# Mutating a minibinder against a LAGLIDADG homing endonuclease domain

The target was a homing endonuclease LAGLIDADG domain-containing protein from the Microgenomates group.

Target sequence: MRTISRKDLSREKLGFFLAGFVEGEGSFNVSLRRKADYKVSWQVVMSFNVSQKDPTLLYLLQKELGCGIIKVRKIDNLYSYDTTNPKDIIQKVIPYFQKYPVISISKQKNFAIFCAIAQLMDKGEHRNLIGLRKIIELRETINEGKGRTRKYGIKDVFST

Starting binder sequence: MEFEVEDKIYDEFIRLYKEFKEAIKKGDKEKVDELAQAMAKLNSPELAFLMGDVNYYYNQYLR

Predicted starting complex, target first:
């Protein structure tokens, strides 16, 4: 076993440290929820998520971003950081990781699509079927072969 | 703040990291990109400080 430590990180070094942490453990997700009371019957949910057994870095991430919620799952004591508030995503999460980027090709692509969808949602494009289709088509390109199991896809939203 | 990492994983990362720093010095952009991607694919939270150093130097190189 080898010990790795750092002291007195500058703000820039801290930003790249957190980008390094997110490189391995972070997820920029776009999911769909069925919502009978919406005009288009679907809600697009954007999420930035990180899970850890030790919450130390999750609290640091929360402090540095200035947003997000940390919860613990009692069954196995797994901590999760989540930001789903669209304003926080656009104003805090996205600008932070634009300044301190991830570098793997898959994570860069995922983040770029996450940002593109955030911009469409900020313009209200998710509230009509044409805009919703654009968003879902972008979502379908995220993490091809390395993504989360998706509950819903384009076939579930558009039956034809 | 401290992390503990297995010696085998640490040694593998450090080998890539040394090659990455040498590729930066030589201006070998293709090798720099390849090594940055290789280190980024290592999925271990215990390497976060080292990966942060990679992110820092890679972004300095690209500027």
């Amino acid at each position: 076993m080898r010990t790795i430590s750092r002291k007195d990180l500058s703000r820039e070094k801290l930003g790249f440290f957190l980008a390094g942490f997110v490189e391995g453990e972070g997820s920029f997700n776009v999911s769909l929820r069925r919502k009978a009371d919406y005009k288009v019957s679907w809600q697009v949910v954007m999420s930035f998520n990180v899970s850890q057994k030790d919450p130390t870095l999750l609290y640091l991430l929360q402090k540095e971003l200035g947003c997000g919620i940390i919860k613990v799952r009692k069954i196995d004591n797994l901590y999760s950081y989540d930001t789903t508030n669209p304003k926080d995503i656009i104003q805090k999460v996205i600008p932070y990781f634009q300044k301190y980027p991830v570098i793997s090709i898959s994570k860069q692509k995922n983040f770029a699509i996450f940002c593109a969808i955030a911009q469409l949602m900020d313009k209200g494009e998710h509230r009509n079927l044409i805009g919703l289709r654009k968003i879902i088509e972008l979502r379908e390109t995220i993490n091809e072969g390395k993504g989360r199991t998706r509950k819903y896809g384009i076939k579930d939203v558009f039956s034809t | 703040m401290e992390f503990e990492v297995e010696d085998k994983i640490y040694d593998e990362f450090i080998r890539l990291y040394k090659e990455f720093k040498e590729a930066i010095k030589k201006g070998d952009k293709e090798k720099v990109d390849e090594l940055a991607q290789a280190m980024a694919k290592l999925n271990s939270p215990e390497l976060a400080f080292l990966m942060g150093d990679v992110n820092y130097y890679y972004n300095q190189y690209l500027r």

Every structure and binding outcome described here was predicted by computer, and none was measured.

## Candidate 1: A48S+F49L+N59V

All three mutations fell in the binder's third helix. Ala48 had touched the target's Phe17 and Phe21, Phe49 its Ile4, Ser5, Arg6 and Phe17, and Asn59 its Phe16 and Pro101.

For this variant, we'd expect binding to be much stronger than the starting design's. The new side chains kept the same partners, while binder Asn55 gained hydrogen bonds to target Glu23 and the Pro101 backbone. Valine may have suited its nonpolar neighbors, and the smaller leucine may have let the helix settle, but no mutation could be credited alone. This candidate became the baseline, the design to beat.

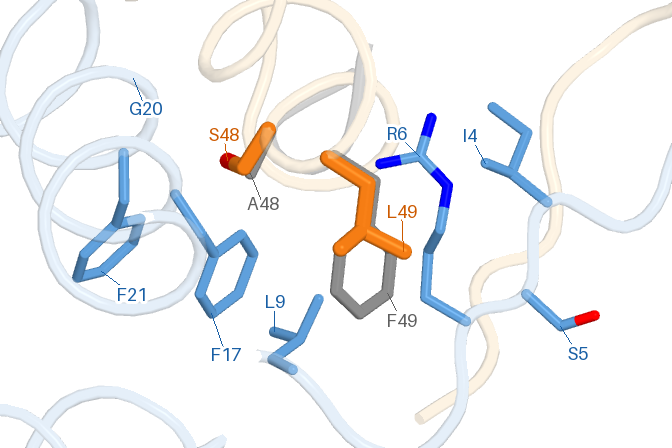
F49L and A48S near target Ile4, Arg6, Phe17 and Phe21, with old side chains gray, new ones orange and target residues blue. The close-ups each come from a single predicted structure, whose polar contacts are dashed; the description keeps to bonds found in a majority of the models.

## Candidate 2: Y10W+L49V+N55M

Binder Tyr10 had rested against target Arg2 and Ile4, Leu49 had bridged the target's Ile4–Arg6 strand and Phe17, and Asn55 had held its newly formed hydrogen bonds.

Carrying these mutations, the binder formed a far weaker predicted interaction than the baseline did, and could not be placed reliably. Methionine cannot reproduce asparagine's hydrogen bonding, though the other mutations may also have hurt.

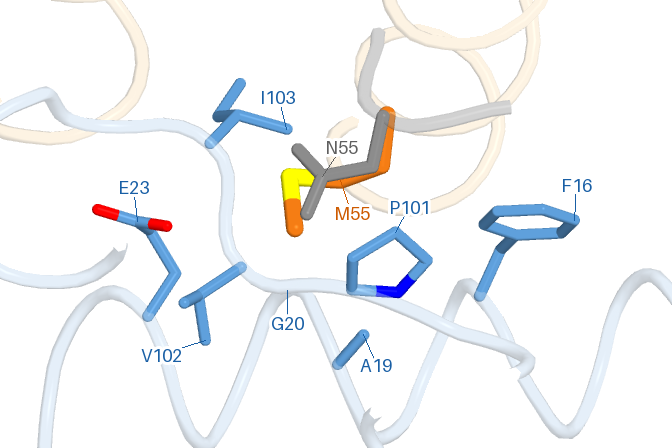
N55M beside target Glu23, Pro101 and Ile103.

## Candidate 3: D7L+Q37N+E46M

Binder Asp7 had formed a salt bridge with target Arg2, Gln37 had hydrogen-bonded to the backbone of target Ile103 and Ile105, and Glu46 had only grazed target Ile4.

When it came to this trio, predicted binding got much worse, and the binder's position was uncertain. Leucine removed the charge facing Arg2, and asparagine, one carbon shorter than glutamine, may have fallen short of the backbone.

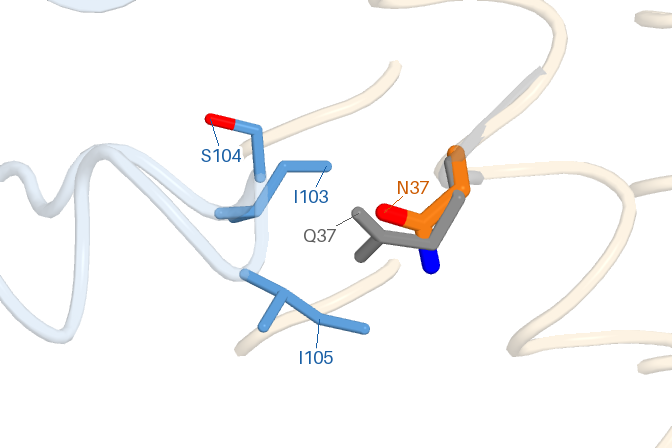
Q37N, overlaid on the baseline's pose, near target Ile103, Ser104 and Ile105.

## Candidate 4: M1R+L49Q+Y56F

The binder's Met1 had paired with the backbone of target Arg6 and touched Leu9 and Phe17. Binder Leu49 had also met that phenylalanine, and Tyr56 had lain against target Glu12 and Phe16.

The predicted effect on binding was a severe impairment, with no dependable model of the complex. Putting both a charged and a polar side chain beside target Phe17 was a plausible cause.

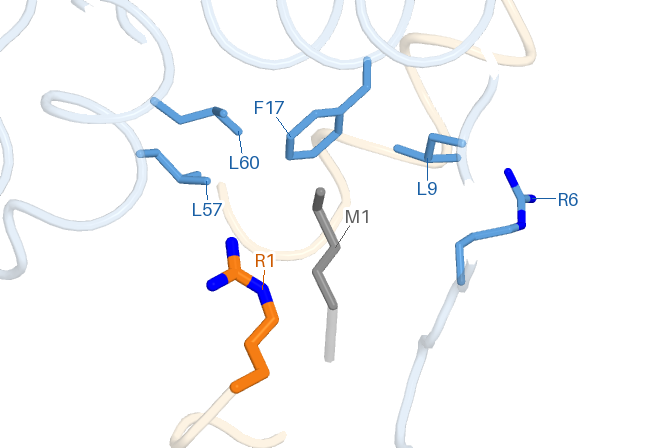
M1R, overlaid on the baseline's pose, near target Arg6, Leu9 and Phe17.

## Candidate 5: M51S

Met51, in the binder's third helix, had covered target Gly20 and Ile103.

For the M51S variant, we'd expect binding to be far weaker than the baseline's. Serine still touched Gly20 but not Ile103, and binder Asn55 lost its hydrogen bond to target Glu23. Glycine has no side chain, so the binder probably needed methionine's length to fill the space above it.

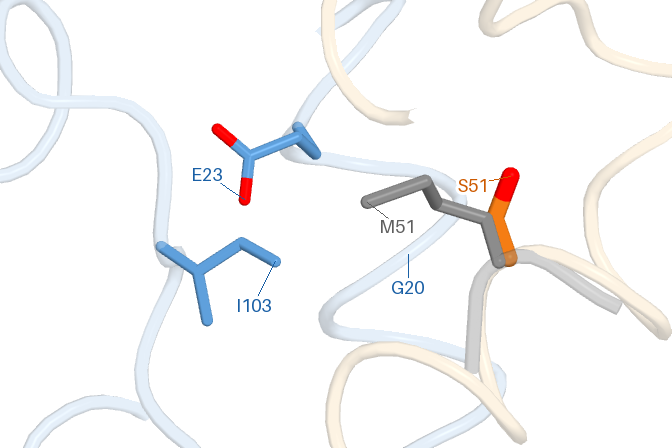
M51S beside target Gly20, Glu23 and Ile103.

## Candidate 6: N55F

Binder Asn55 had touched target Ile103 while hydrogen-bonding to Glu23 and the Pro101 backbone.

Carrying N55F, the binder formed a much weaker predicted interaction than the baseline did, with no trustworthy placement. This lone mutation suggested that the site needed a compact polar group, in keeping with the methionine result in candidate 2.

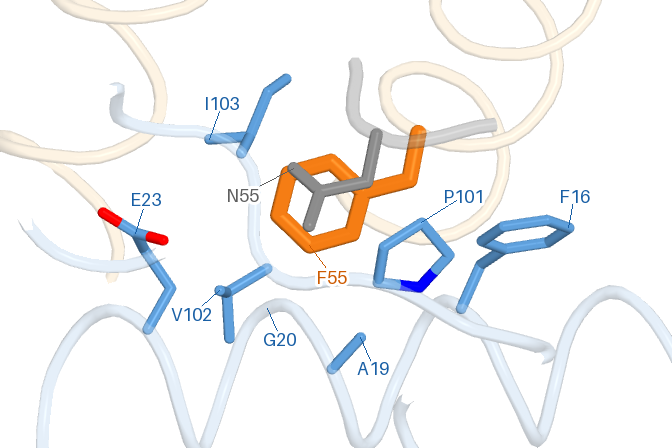
N55F among target Phe16, Glu23, Pro101 and Ile103.

## Candidate 7: L47Y

Leu47, also in the binder's third helix, had made only glancing contact with target Ile4.

With L47Y, predicted binding got far worse, and no clear binding arrangement emerged. So slight a contact did not explain the loss, although the larger ring may have disturbed the binder's own packing.

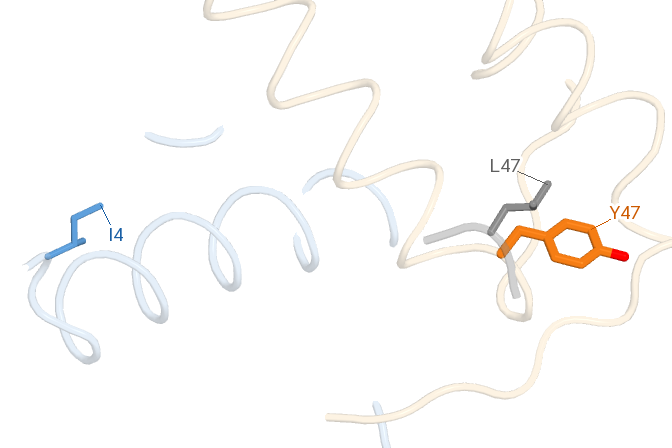
L47Y near target Ile4.

## Candidate 8: D11N+L49Y+V59A

Binder Asp11 had made a salt bridge with target Arg2, Leu49 had sat between the target's strand and Phe17, and Val59 had touched target Phe16 and Pro101.

A large impairment was the prediction, and the modelled complex was unreliable. The lost charge, the bulky tyrosine and the reduced nonpolar surface of alanine could each have contributed.

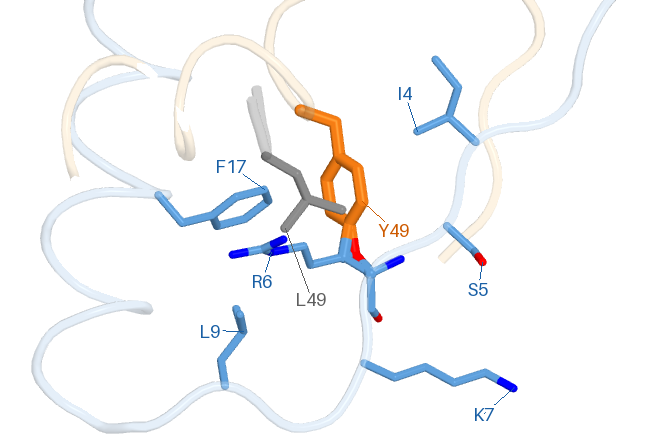
L49Y beside target Ile4, Ser5, Arg6 and Phe17.

## Candidate 9: L47I+L49F+L50W

Of these three binder leucines, Leu47 had brushed target Ile4, Leu50 had leaned on it, and Leu49 had reached both Ile4 and Phe17.

For this variant, we'd expect binding to be much weaker than the baseline's, and its docking was left unresolved. The starting design had accommodated Phe49, so the trouble may have been crowding from the added tryptophan, or the branched isoleucine in the helix.

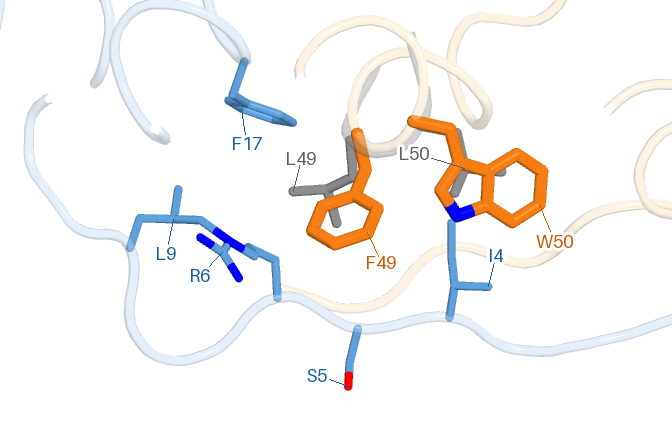
L49F and L50W near target Ile4, Arg6 and Phe17.

## Candidate 10: Y10D+G52A+N55R

Binder Tyr10 had covered target Arg2 and Ile4, Gly52 had lightly touched target Phe16, Phe17 and Gly20, and Asn55 had bonded to target Glu23 and Pro101.

Carrying these mutations, the binder formed a far weaker predicted interaction than the baseline did, in no well-defined position. Aspartate and arginine offered charges complementary to target Arg2 and Glu23, but shape may have mattered more: a ring was lost, and two side chains grew close to the target.

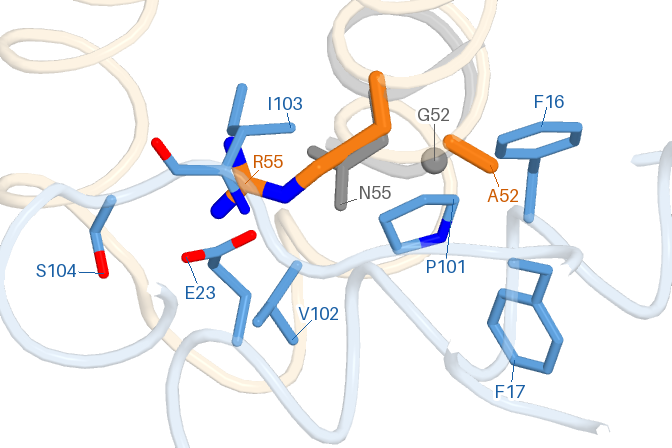
N55R and G52A, overlaid on the baseline's pose, near target Phe16, Phe17, Glu23 and Pro101.

## Candidate 11: E4Y+Y10W+Q37L

Glu4, on the binder's strand, had hydrogen-bonded to target Thr3. Binder Tyr10 had met target Arg2 and Ile4, and Gln37 had bonded to the target backbone at Ile103 and Ile105.

Here, predicted binding got much worse, with no credible placement. Leucine could not replace glutamine's hydrogen bonds, but the two new aromatic side chains might have shared the blame.

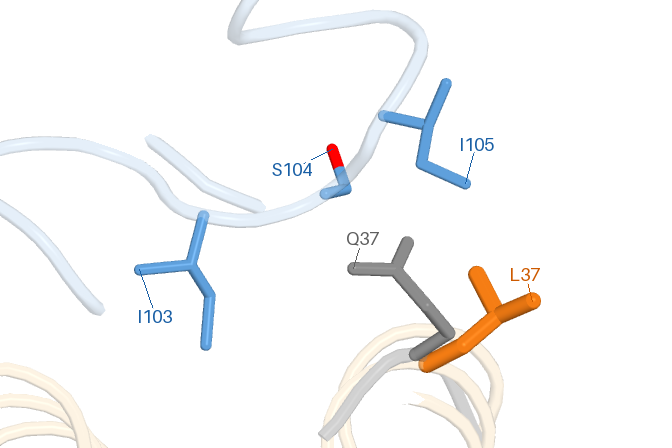
Q37L, overlaid on the baseline's pose, beside target Ile103, Ser104 and Ile105.

## Candidate 12: F3L

Binder Phe3 had paired with the backbone of target Ile4 while its ring contacted Phe17 and Leu57.

The predicted effect of F3L was an impairment, though a milder one than the earlier losses. Leucine kept the strand pairing and the Phe17 contact but missed Leu57, and binder Met1 came away from target Leu9. The smaller side chain probably underfilled this hydrophobic patch.

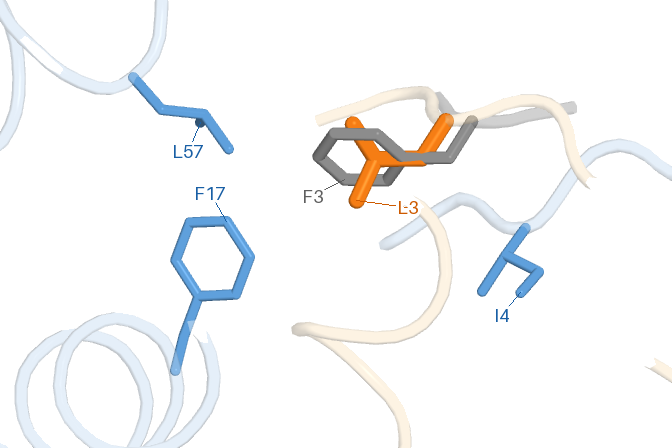
F3L beside target Ile4, Phe17 and Leu57.

## Candidate 13: S48H

Binder Ser48 had nestled against target Phe17 and Phe21.

For the S48H variant, we'd expect binding to be far weaker than the baseline's. Histidine reached target Gly20 and hydrogen-bonded to Glu25, but left Phe17, and binder Asn55 lost its bond to target Glu23. A site that had accepted alanine and serine was probably too tight for a ring, whatever new bond it offered.

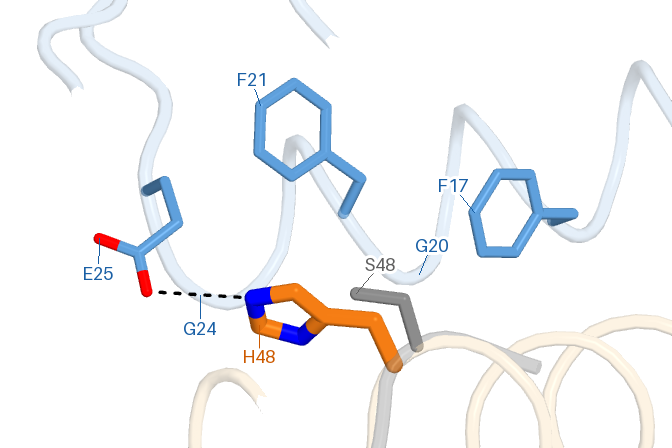
S48H among target Phe17, Gly20, Phe21 and Glu25.

## Candidate 14: Y56E

Tyr56, late in the binder's third helix, had lain against target Glu12 and Phe16.

Carrying Y56E, the binder formed a stronger predicted interaction than the baseline did. Glutamate kept contact with Phe16 and made a salt bridge with target Lys13, which apparently outweighed binder Val59 slipping off Phe16. Its methylene groups could rest on the ring while its charged tip met the lysine. Y56E was carried forward into the new baseline.

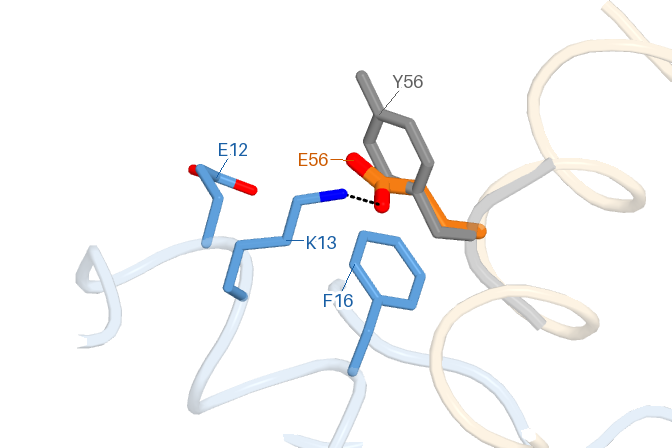
Y56E near target Glu12, Lys13 and Phe16.

## Candidate 15: D7N

Asp7, in the binder's first helix, had touched target Met1 and held Arg2 through a salt bridge and a hydrogen bond to its backbone.

When it came to D7N, predicted binding got far worse, and the binder could not be positioned with confidence. Asparagine is nearly the same shape as aspartate but neutral, which pointed to the charge as important. The leucine in candidate 3 had removed it too.

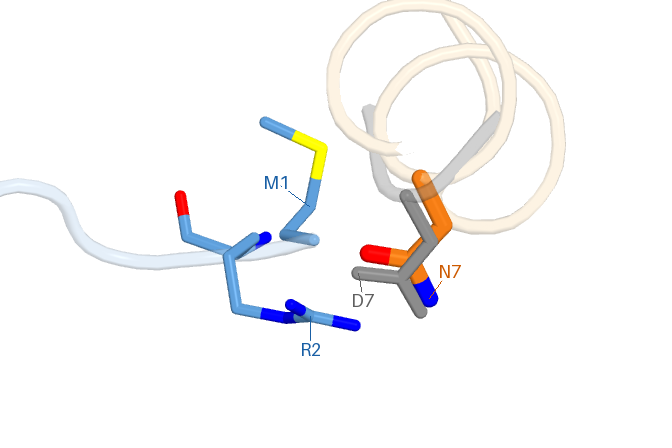
D7N, overlaid on the baseline's pose, beside target Met1 and Arg2.

## Candidate 16: L49K+M51H+E56D

Binder Leu49 had touched the target's strand and Phe17, Met51 had spanned target Gly20, Glu23 and Ile103, and Glu56 had paired with target Lys13.

The prediction was a severe impairment, without a reliable bound structure. Lysine brought positive charge near target Arg6 and into a largely nonpolar site, histidine lacked methionine's flexibility, and aspartate shortened the reach toward Lys13. Their effects could not be separated.

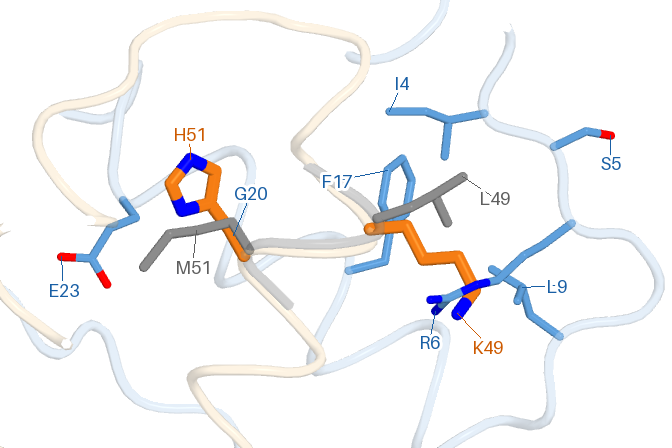
M51H and L49K, overlaid on the baseline's pose, near target Ile4, Arg6, Phe17, Gly20 and Glu23.

## What the predictions favored

The best design was candidate 14, carrying A48S+F49L+Y56E+N59V. Its interface was modelled with confidence, and its predicted binding was far stronger than the starting design's.

Final binder sequence: MEFEVEDKIYDEFIRLYKEFKEAIKKGDKEKVDELAQAMAKLNSPELSLLMGDVNEYYVQYLR

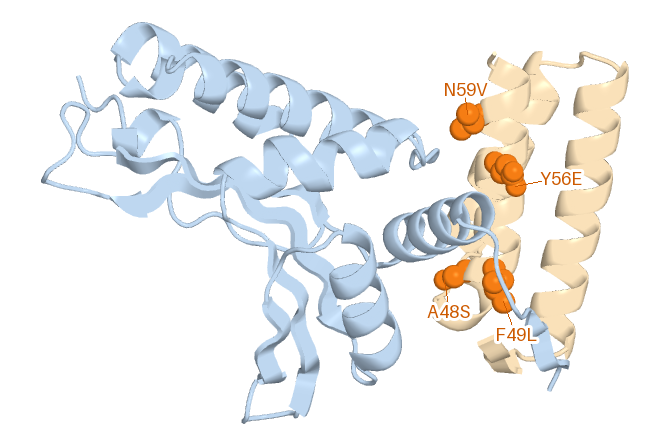
The final complex, with the target pale blue, the binder pale orange and the side chains that differ from the start as orange spheres.

The predictions favored a binder strand that paired with target Arg2 through Arg6, with hydrophobic side chains around target Ile4 and Phe17. Phenylalanine beat leucine at binder position 3, and position 48 suited a small residue. Leu49 and Val59 belonged to the best design, though neither was tested alone. Position 51 favored methionine's long reach across target Gly20 to Ile103.

Around that core, the favored design set binder Asp7 and Asp11 against target Arg2, Asp53 against Arg6, and Glu56 against Lys13. The amides of binder Gln37 and Asn55 hydrogen-bonded to the backbone of the target's Pro101–Ile105 stretch, with Asn55 also engaging target Glu23. Among these polar residues, single mutations supported Asp7, Asn55 and Glu56.

The predictions argued against neutralizing binder Asp7, shrinking Phe3 or Met51, and putting a ring at position 47, 48 or 55.